# Fitting a nanobody to an Ltp-like domain

The surface this nanobody covers is a patch of short helices and loops, where methionines and a tyrosine lie among glutamines and serines. It belongs to the Ltp-like HTH region of a putative host cell surface-exposed lipoprotein from *Gordonia mangrovi*. Every structure and binding outcome here is computed, and none is measured.

Target sequence: MMGMSKQGLIRQLSSDAGDGFSVKDATVAVNHIEQQGDVDWNAEAVEAGQAYLDMMGMSRSGLIQQLTSDAGDQFTLEQATYAADQLGV

Starting nanobody: QVKLEESGGGLVQAGGSLRLSCAASGSTDNIIIMGWFRQAPGKEREFVADINLVFDRTYYADSVKGRFTIYRDNYKNTVYLQMNSLKPEDTAVYYCNARTAHFDEEYWGQGTQVTVSS

In silico complex, binder last:
């Protein structure tokens, strides 16, 4: 939700200051949300891509790199490509 | 070109606090992520914390969770690392890092020494 990839959400839940979620526990929680059908990762990728384009100019390759990067948002290439297509870049 | 200037390092007793600052200047329009790494003598550089400037999302290494807080100045290209409950193990050179949207360009500061005495 709010433009987060599956791996990005796991990282956020396990990273929060003062919050004791381990990576293992965060993965279990996110897998549960995914299995319930409560998240659409393609829609999240579009939301993240739109936020970047609203804030700054980006090429298609730059957007895909930011959305997929290990230091960035960690979407799959398929999800980032979908987002780039939907956003017209 | 992006230039990163760190400040705020120094000598502090265990249990104490320091605040590091990193000011970015130059071509800063496309910076997406700013953060901190540290390197202790004889060790590899390790991630400490970063902030995504588009979403204001923060990430912390396990070793600093609950003790360190990264935040930004909304009106300046400056990020801060508030370091509380410092331990001797936090002794290191702390490097500011910035990553831009274009071609995964990455910039590093010169580093600032943090020394925590017991």
């Amino acid at each position: 939700m709010m433009g987060m990839s599956k791996q990005g959400l796991i990282r956020q839940l396990s990273s929060d200051a003062g919050d004791g979620f381990s990576v293992k526990d965060a993965t279990v929680a996110v897998n549960h949300i995914e299995q319930q059908g409560d998240v659409d990762w393609n829609a999240e990728a579009v939301e993240a891509g739109q936020a970047y384009l609203d804030m700054m100019g980006m090429s298609r390759s730059g957007l895909i790199q930011q959305l997929t990067s290990d230091a960035g948002d960690q979407f799959t290439l398929e999800q980032a490509t979908y987002a780039a297509d939907q956003l017209g870049v | 070109q992006v230039k990163l200037e760190e400040s705020g390092g120094g000598l502090v007793q265990a249990g104490g606090s320091l605040r590091l600052s990193c000011a970015a200047s130059g071509s800063t329009d496309n910076i997406i992520i700013m953060g901190w790494f540290r390197q202790a003598p004889g060790k590899e550089r390790e991630f400490v914390a970063d902030i995504n400037l588009v979403f204001d999302r923060t990430y912390y290494a396990d070793s600093v969770k609950g003790r360190f807080t990264i935040y930004r100045d909304n009106y300046k290209n400056t990020v801060y690392l508030q370091m509380n409950s410092l331990k001797p193990e936090d002794t290191a050179v702390y490097y500011c890092n910035a990553r831009t949207a274009h071609f995964d360009e990455e910039y590093w500061g010169q580093g600032t020494q943090v020394t925590v005495s017991s």

Numbering runs sequentially along each chain, with no antibody scheme. Each mutant is built on the running best, initially the starting nanobody, and compared with it.

## CDR2 and the edge of CDR3

The binder's F55 rests on target A48, A51 and Y52, and its Y59 on target R11 and Q12. How would you describe the impact of F55V+Y59H on binding? Strongly negative, most likely. No reliable pose emerges. Both mutations remove nonpolar surface, and either could be responsible.

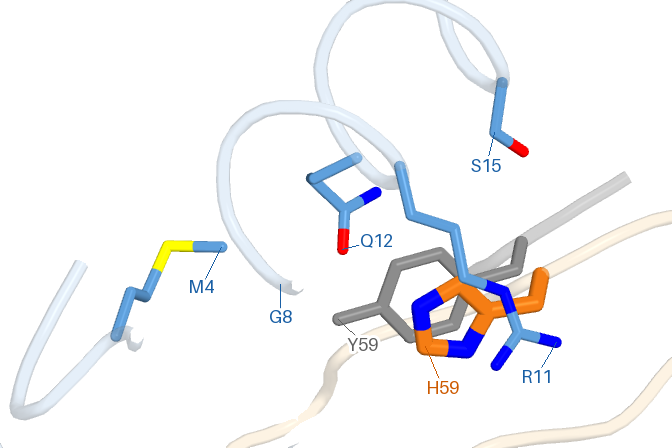
Y59H near target R11, Q12 and S15, with the old side chain gray, the new one orange and the target blue. Dashes in these pictures mark polar contacts in a single prediction; some don't hold up in repeat predictions, and the text doesn't count them.

In CDR3, F103 only grazes target Q65. Verdict on F103Y? Neutral, by prediction. Tyrosine grazes Q65 too, so its hydroxyl seems to add little. Elsewhere, binder K65 stops packing against target S15.

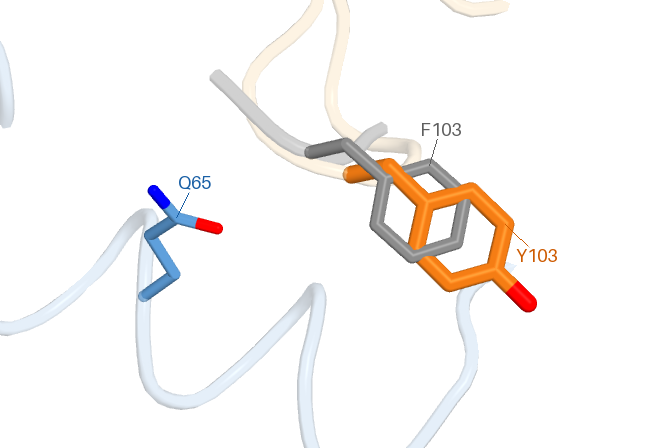
F103Y beside target Q65.

Is binding enhanced by F55W+Y59L, at the aromatics covering target A48, A51 and Y52, and R11 and Q12? No, it is predicted to be essentially unaltered. Leucine keeps both of tyrosine's partners, while tryptophan trades target Y52 for M2 and G3. Binder R57 gains target Q12 and binder V54 loses target A51, so gains and losses may cancel.

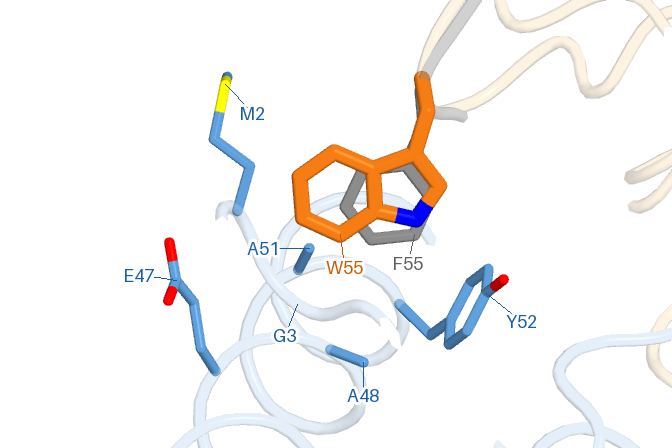
F55W among target M2, G3, A48, A51 and Y52.

Binder V54 nestles against target A51, Y52 and M55. Does V54I+Y59T, which also replaces the ring on target R11 and Q12, reduce binding? Yes, sharply in the model, which finds no convincing pose. Isoleucine might crowd its site, or threonine might be too small and polar.

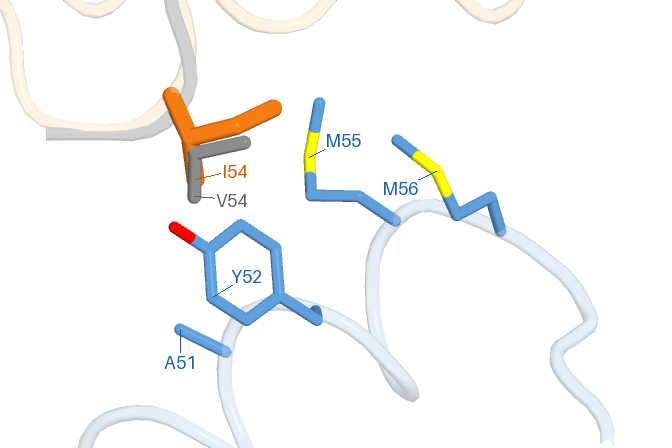
V54I with target A51, Y52, M55 and M56.

What is the impact of Y59E alone, at that same contact with target R11 and Q12? Very negative, most likely. The complex has no dependable pose. A salt bridge to arginine looks tempting, but this spot probably needs nonpolar cover over the target's long side chains.

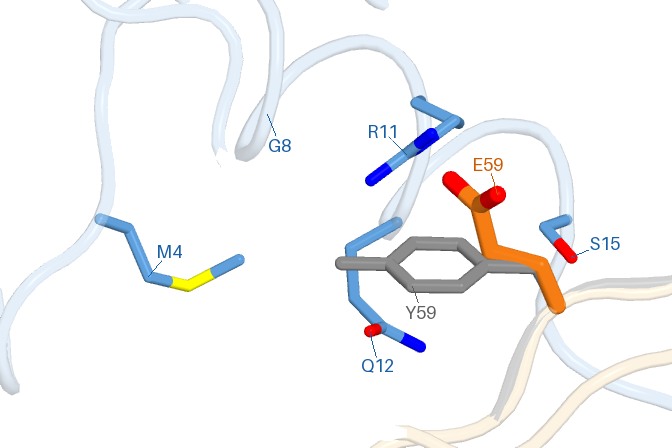
Y59E laid onto the earlier pose, near target R11 and Q12.

## The CDR3 contacts and the N-terminal patch

Binder R99 hydrogen-bonds to target Q66 and leans on A71, while binder F103 skims target Q65. Verdict on R99K+F103I? Beneficial, by prediction, and this becomes the running best. Lysine keeps only A71, but isoleucine settles against target S61 and Q65. Binder A101 gains target M56, and hydrogen bonds form from binder Y59 to target Q12 and from the binder's D104 backbone to target Q65. CDR3 may sit more snugly, though neither mutation can claim the credit alone.

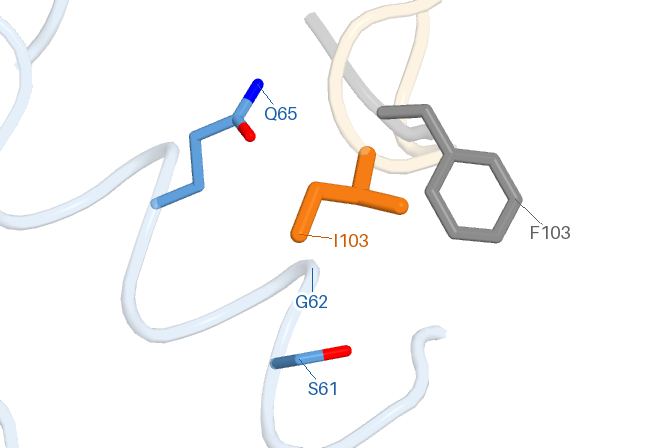
F103I against target S61, G62 and Q65.

Binder R57 hydrogen-bonds to the backbone of target M2 and lies along M4 and Q12. Is binding enhanced by R57F? No, predicted binding is greatly diminished. The nanobody adopts a different pose, with phenylalanine on target I33. The ring cannot make arginine's hydrogen bond, which may help fix the orientation.

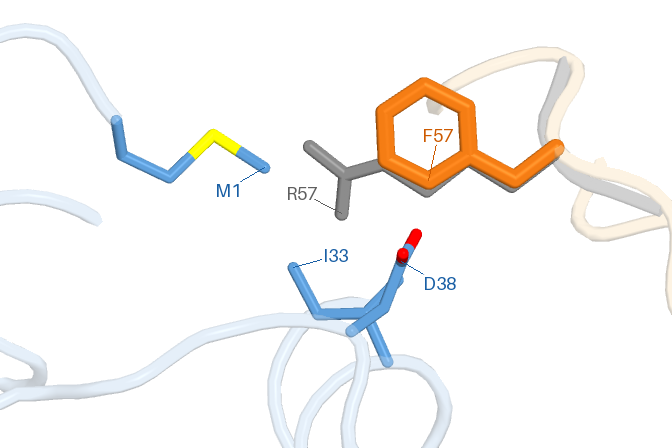
R57F near target M1, I33 and D38, with the old binder laid onto the new pose.

Binder Y59 now packs on target R11 and Q12 and hydrogen-bonds to the latter, while binder I103 meets target S61 and Q65. Does Y59N+I103T reduce binding? Yes, the expected drop is steep, and no trustworthy pose remains. Putting small polar residues at two packing sites plausibly costs too much contact.

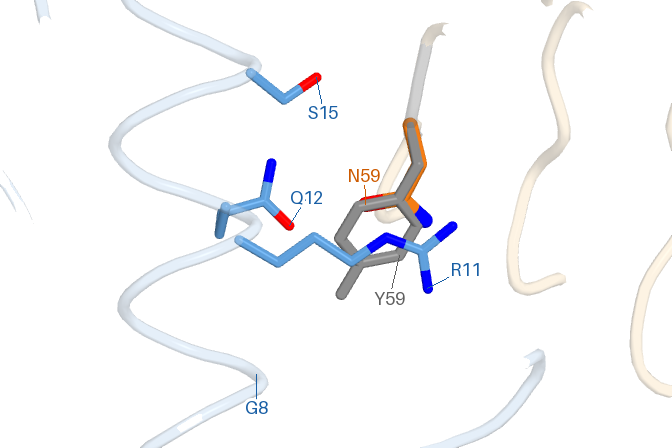
Y59N laid onto the earlier pose, beside target R11, Q12 and S15.

## The methionine loop and the R11–Q12 helix

Binder A101 touches target M56 and M58, near where binder I103 meets target S61 and Q65. How would you describe the impact of A101N+I103F? Negative, most likely. Asparagine keeps both methionines and adds a hydrogen bond to the target's G57 backbone, but phenylalanine again only brushes Q65. The lost packing may outweigh the new bond.

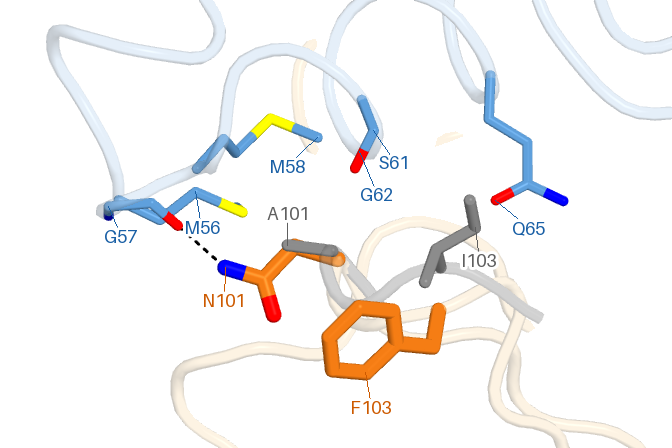
A101N+I103F along target M56, G57, M58, S61 and Q65.

Verdict on Y59F+A101S, at the contacts with target R11 and Q12, and M56 and M58? Neutral in the model. Phenylalanine keeps R11 and swaps Q12 for target S15, while serine keeps both methionines. The tyrosine hydroxyl looks dispensable.

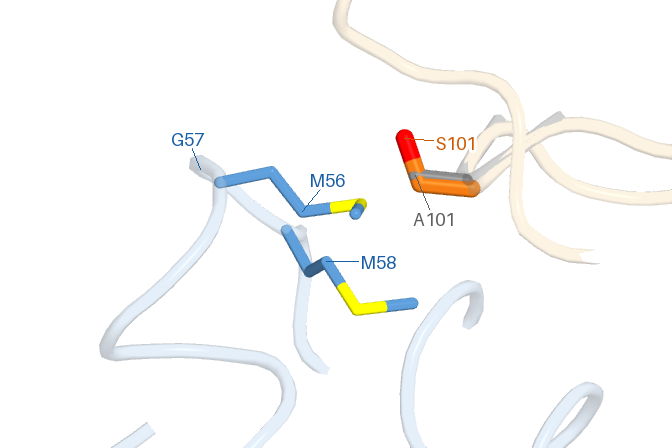
A101S beside target M56, G57 and M58.

Is binding enhanced by Y59L alone, replacing the tyrosine that lies on target R11 and Q12 and hydrogen-bonds to Q12? Yes, predicted binding improves, giving a new running best. Leucine loses the hydrogen bond but packs on both residues. It may fit their aliphatic stretches better than a ring does. Its earlier neutral showing came with F55W and a different CDR3.

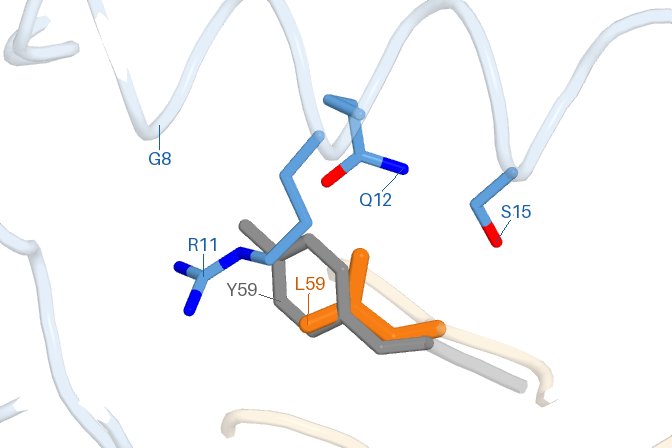
Y59L against target R11 and Q12.

## Around target Y52, M56 and G62

In CDR1, I32 sits against target Y52, M56 and Q66. Does I32T reduce binding? Yes, according to the model. Threonine keeps all three partners and adds a hydrogen bond to Q66, while binder R57 loses target Q12. Isoleucine's larger nonpolar surface is probably worth more here than the bond.

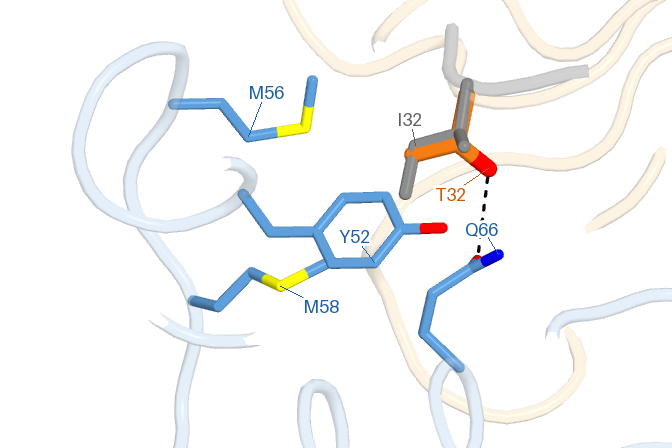
I32T among target Y52, M56, M58 and Q66.

Binder A101 still touches target M56 and M58, and binder I103 target S61 and Q65. What is the impact of A101S+I103P? Positive, most likely, and the pair joins the running best. Serine holds the methionines, and proline packs on target S61 and G62. Its compact ring may suit the flat surface at glycine and stiffen CDR3. Serine's earlier neutral showing points toward proline, but that mutant also carried Y59F.

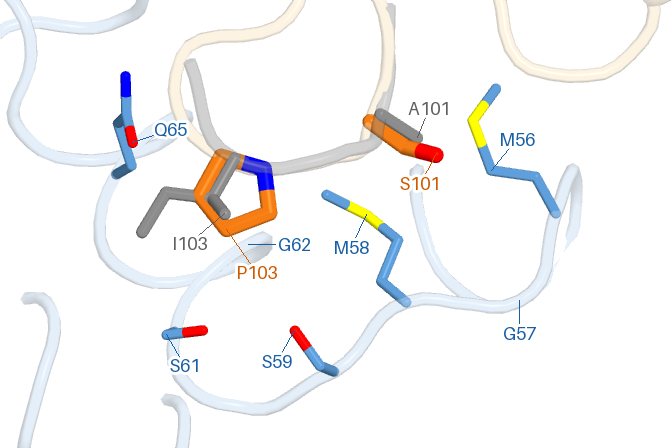
A101S+I103P along target M56, M58, S61 and G62.

The binder's N52 hydrogen-bonds to the target's Y52. Verdict on N52G? Severely detrimental, by prediction, with no credible pose. Glycine removes the bonding side chain and may also loosen CDR2.

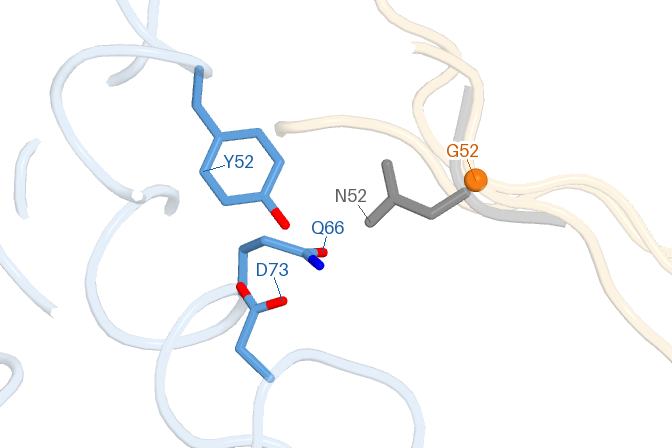
N52G laid onto the earlier pose, near target Y52, Q66 and D73.

Binder I31 makes only glancing contact with target M56, while binder P103 rests on target S61 and G62. Is binding enhanced by I31Y+P103L? No, it is predicted to be much diminished. Neither new residue holds a consistent contact, and binder D104 loses its backbone bond to target Q65. CDR3 may have slipped, though tyrosine could also contribute.

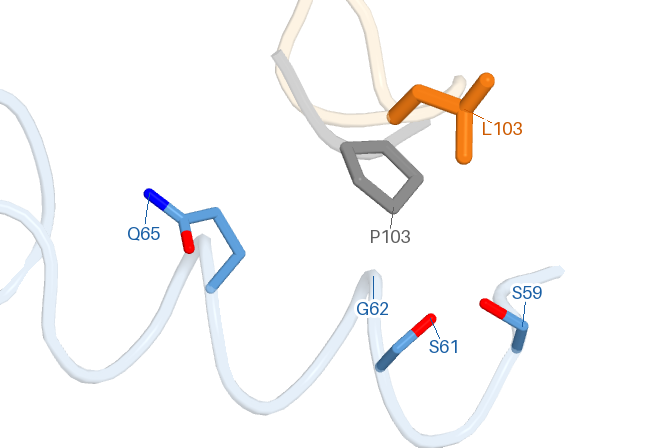
P103L near target S59, S61, G62 and Q65.

Binder I32 covers target Y52, M56 and Q66, and binder S101 touches target M56 and M58. Does I32L+S101P reduce binding? Yes, heavily in the model. Both replacements keep their partners, yet binder P103 loses target S61, and binder D104 loses its backbone and side-chain bonds to target Q65. A second proline may bend CDR3 away, although leucine's part cannot be separated.

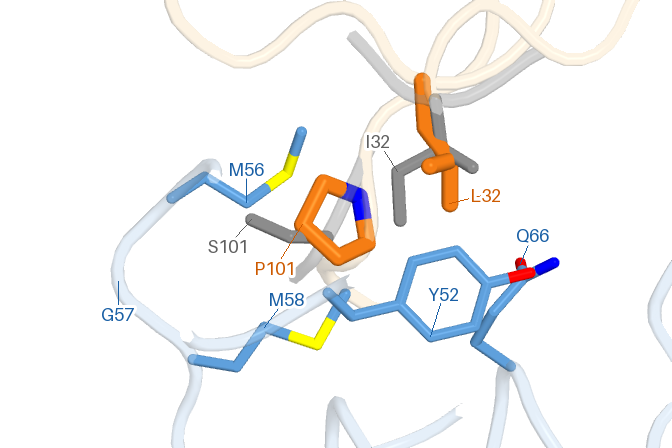
I32L+S101P with target Y52, M56, M58 and Q66.

## What this target wants

The best design carries Y59L+R99K+A101S+F103P. It is predicted to bind far better than the starting nanobody, with a confidently modelled interface.

Final nanobody: QVKLEESGGGLVQAGGSLRLSCAASGSTDNIIIMGWFRQAPGKEREFVADINLVFDRTLYADSVKGRFTIYRDNYKNTVYLQMNSLKPEDTAVYYCNAKTSHPDEEYWGQGTQVTVSS

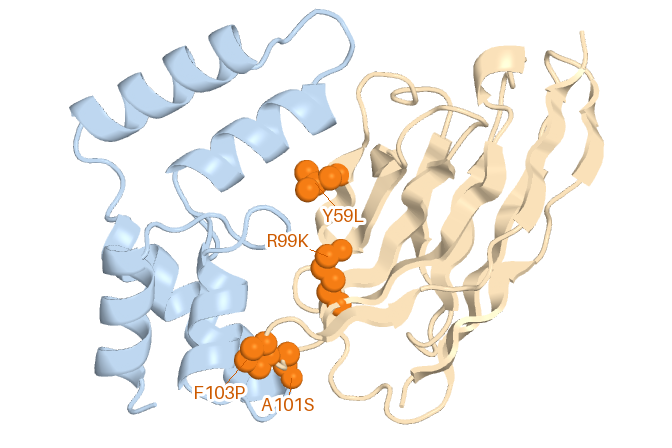
The final complex, with the target pale blue, the binder pale orange and the changed side chains as orange spheres.

The predictions favor nonpolar binder residues around target Y52: I32, V54 and F55. They also favor a sizeable hydrophobic side chain at binder position 59, ideally leucine, over target R11 and Q12. Binder N52 and R57 appear to be polar anchors, bonding to target Y52 and the M2 backbone. Binder T58, Y60 and K65 add hydrogen bonds along target Q12 to S15, though none was varied.

In CDR3, the favored combination is K99 on target A71, a small residue at 101 against the methionines, P103 on target S61 and G62, and D104 bonding to target Q65.

The predictions argue against small polar or acidic residues at binder position 59, removing either anchor, and combinations that pull CDR3 off target Q65. On this surface, an extra hydrogen bond does not seem to repay lost packing.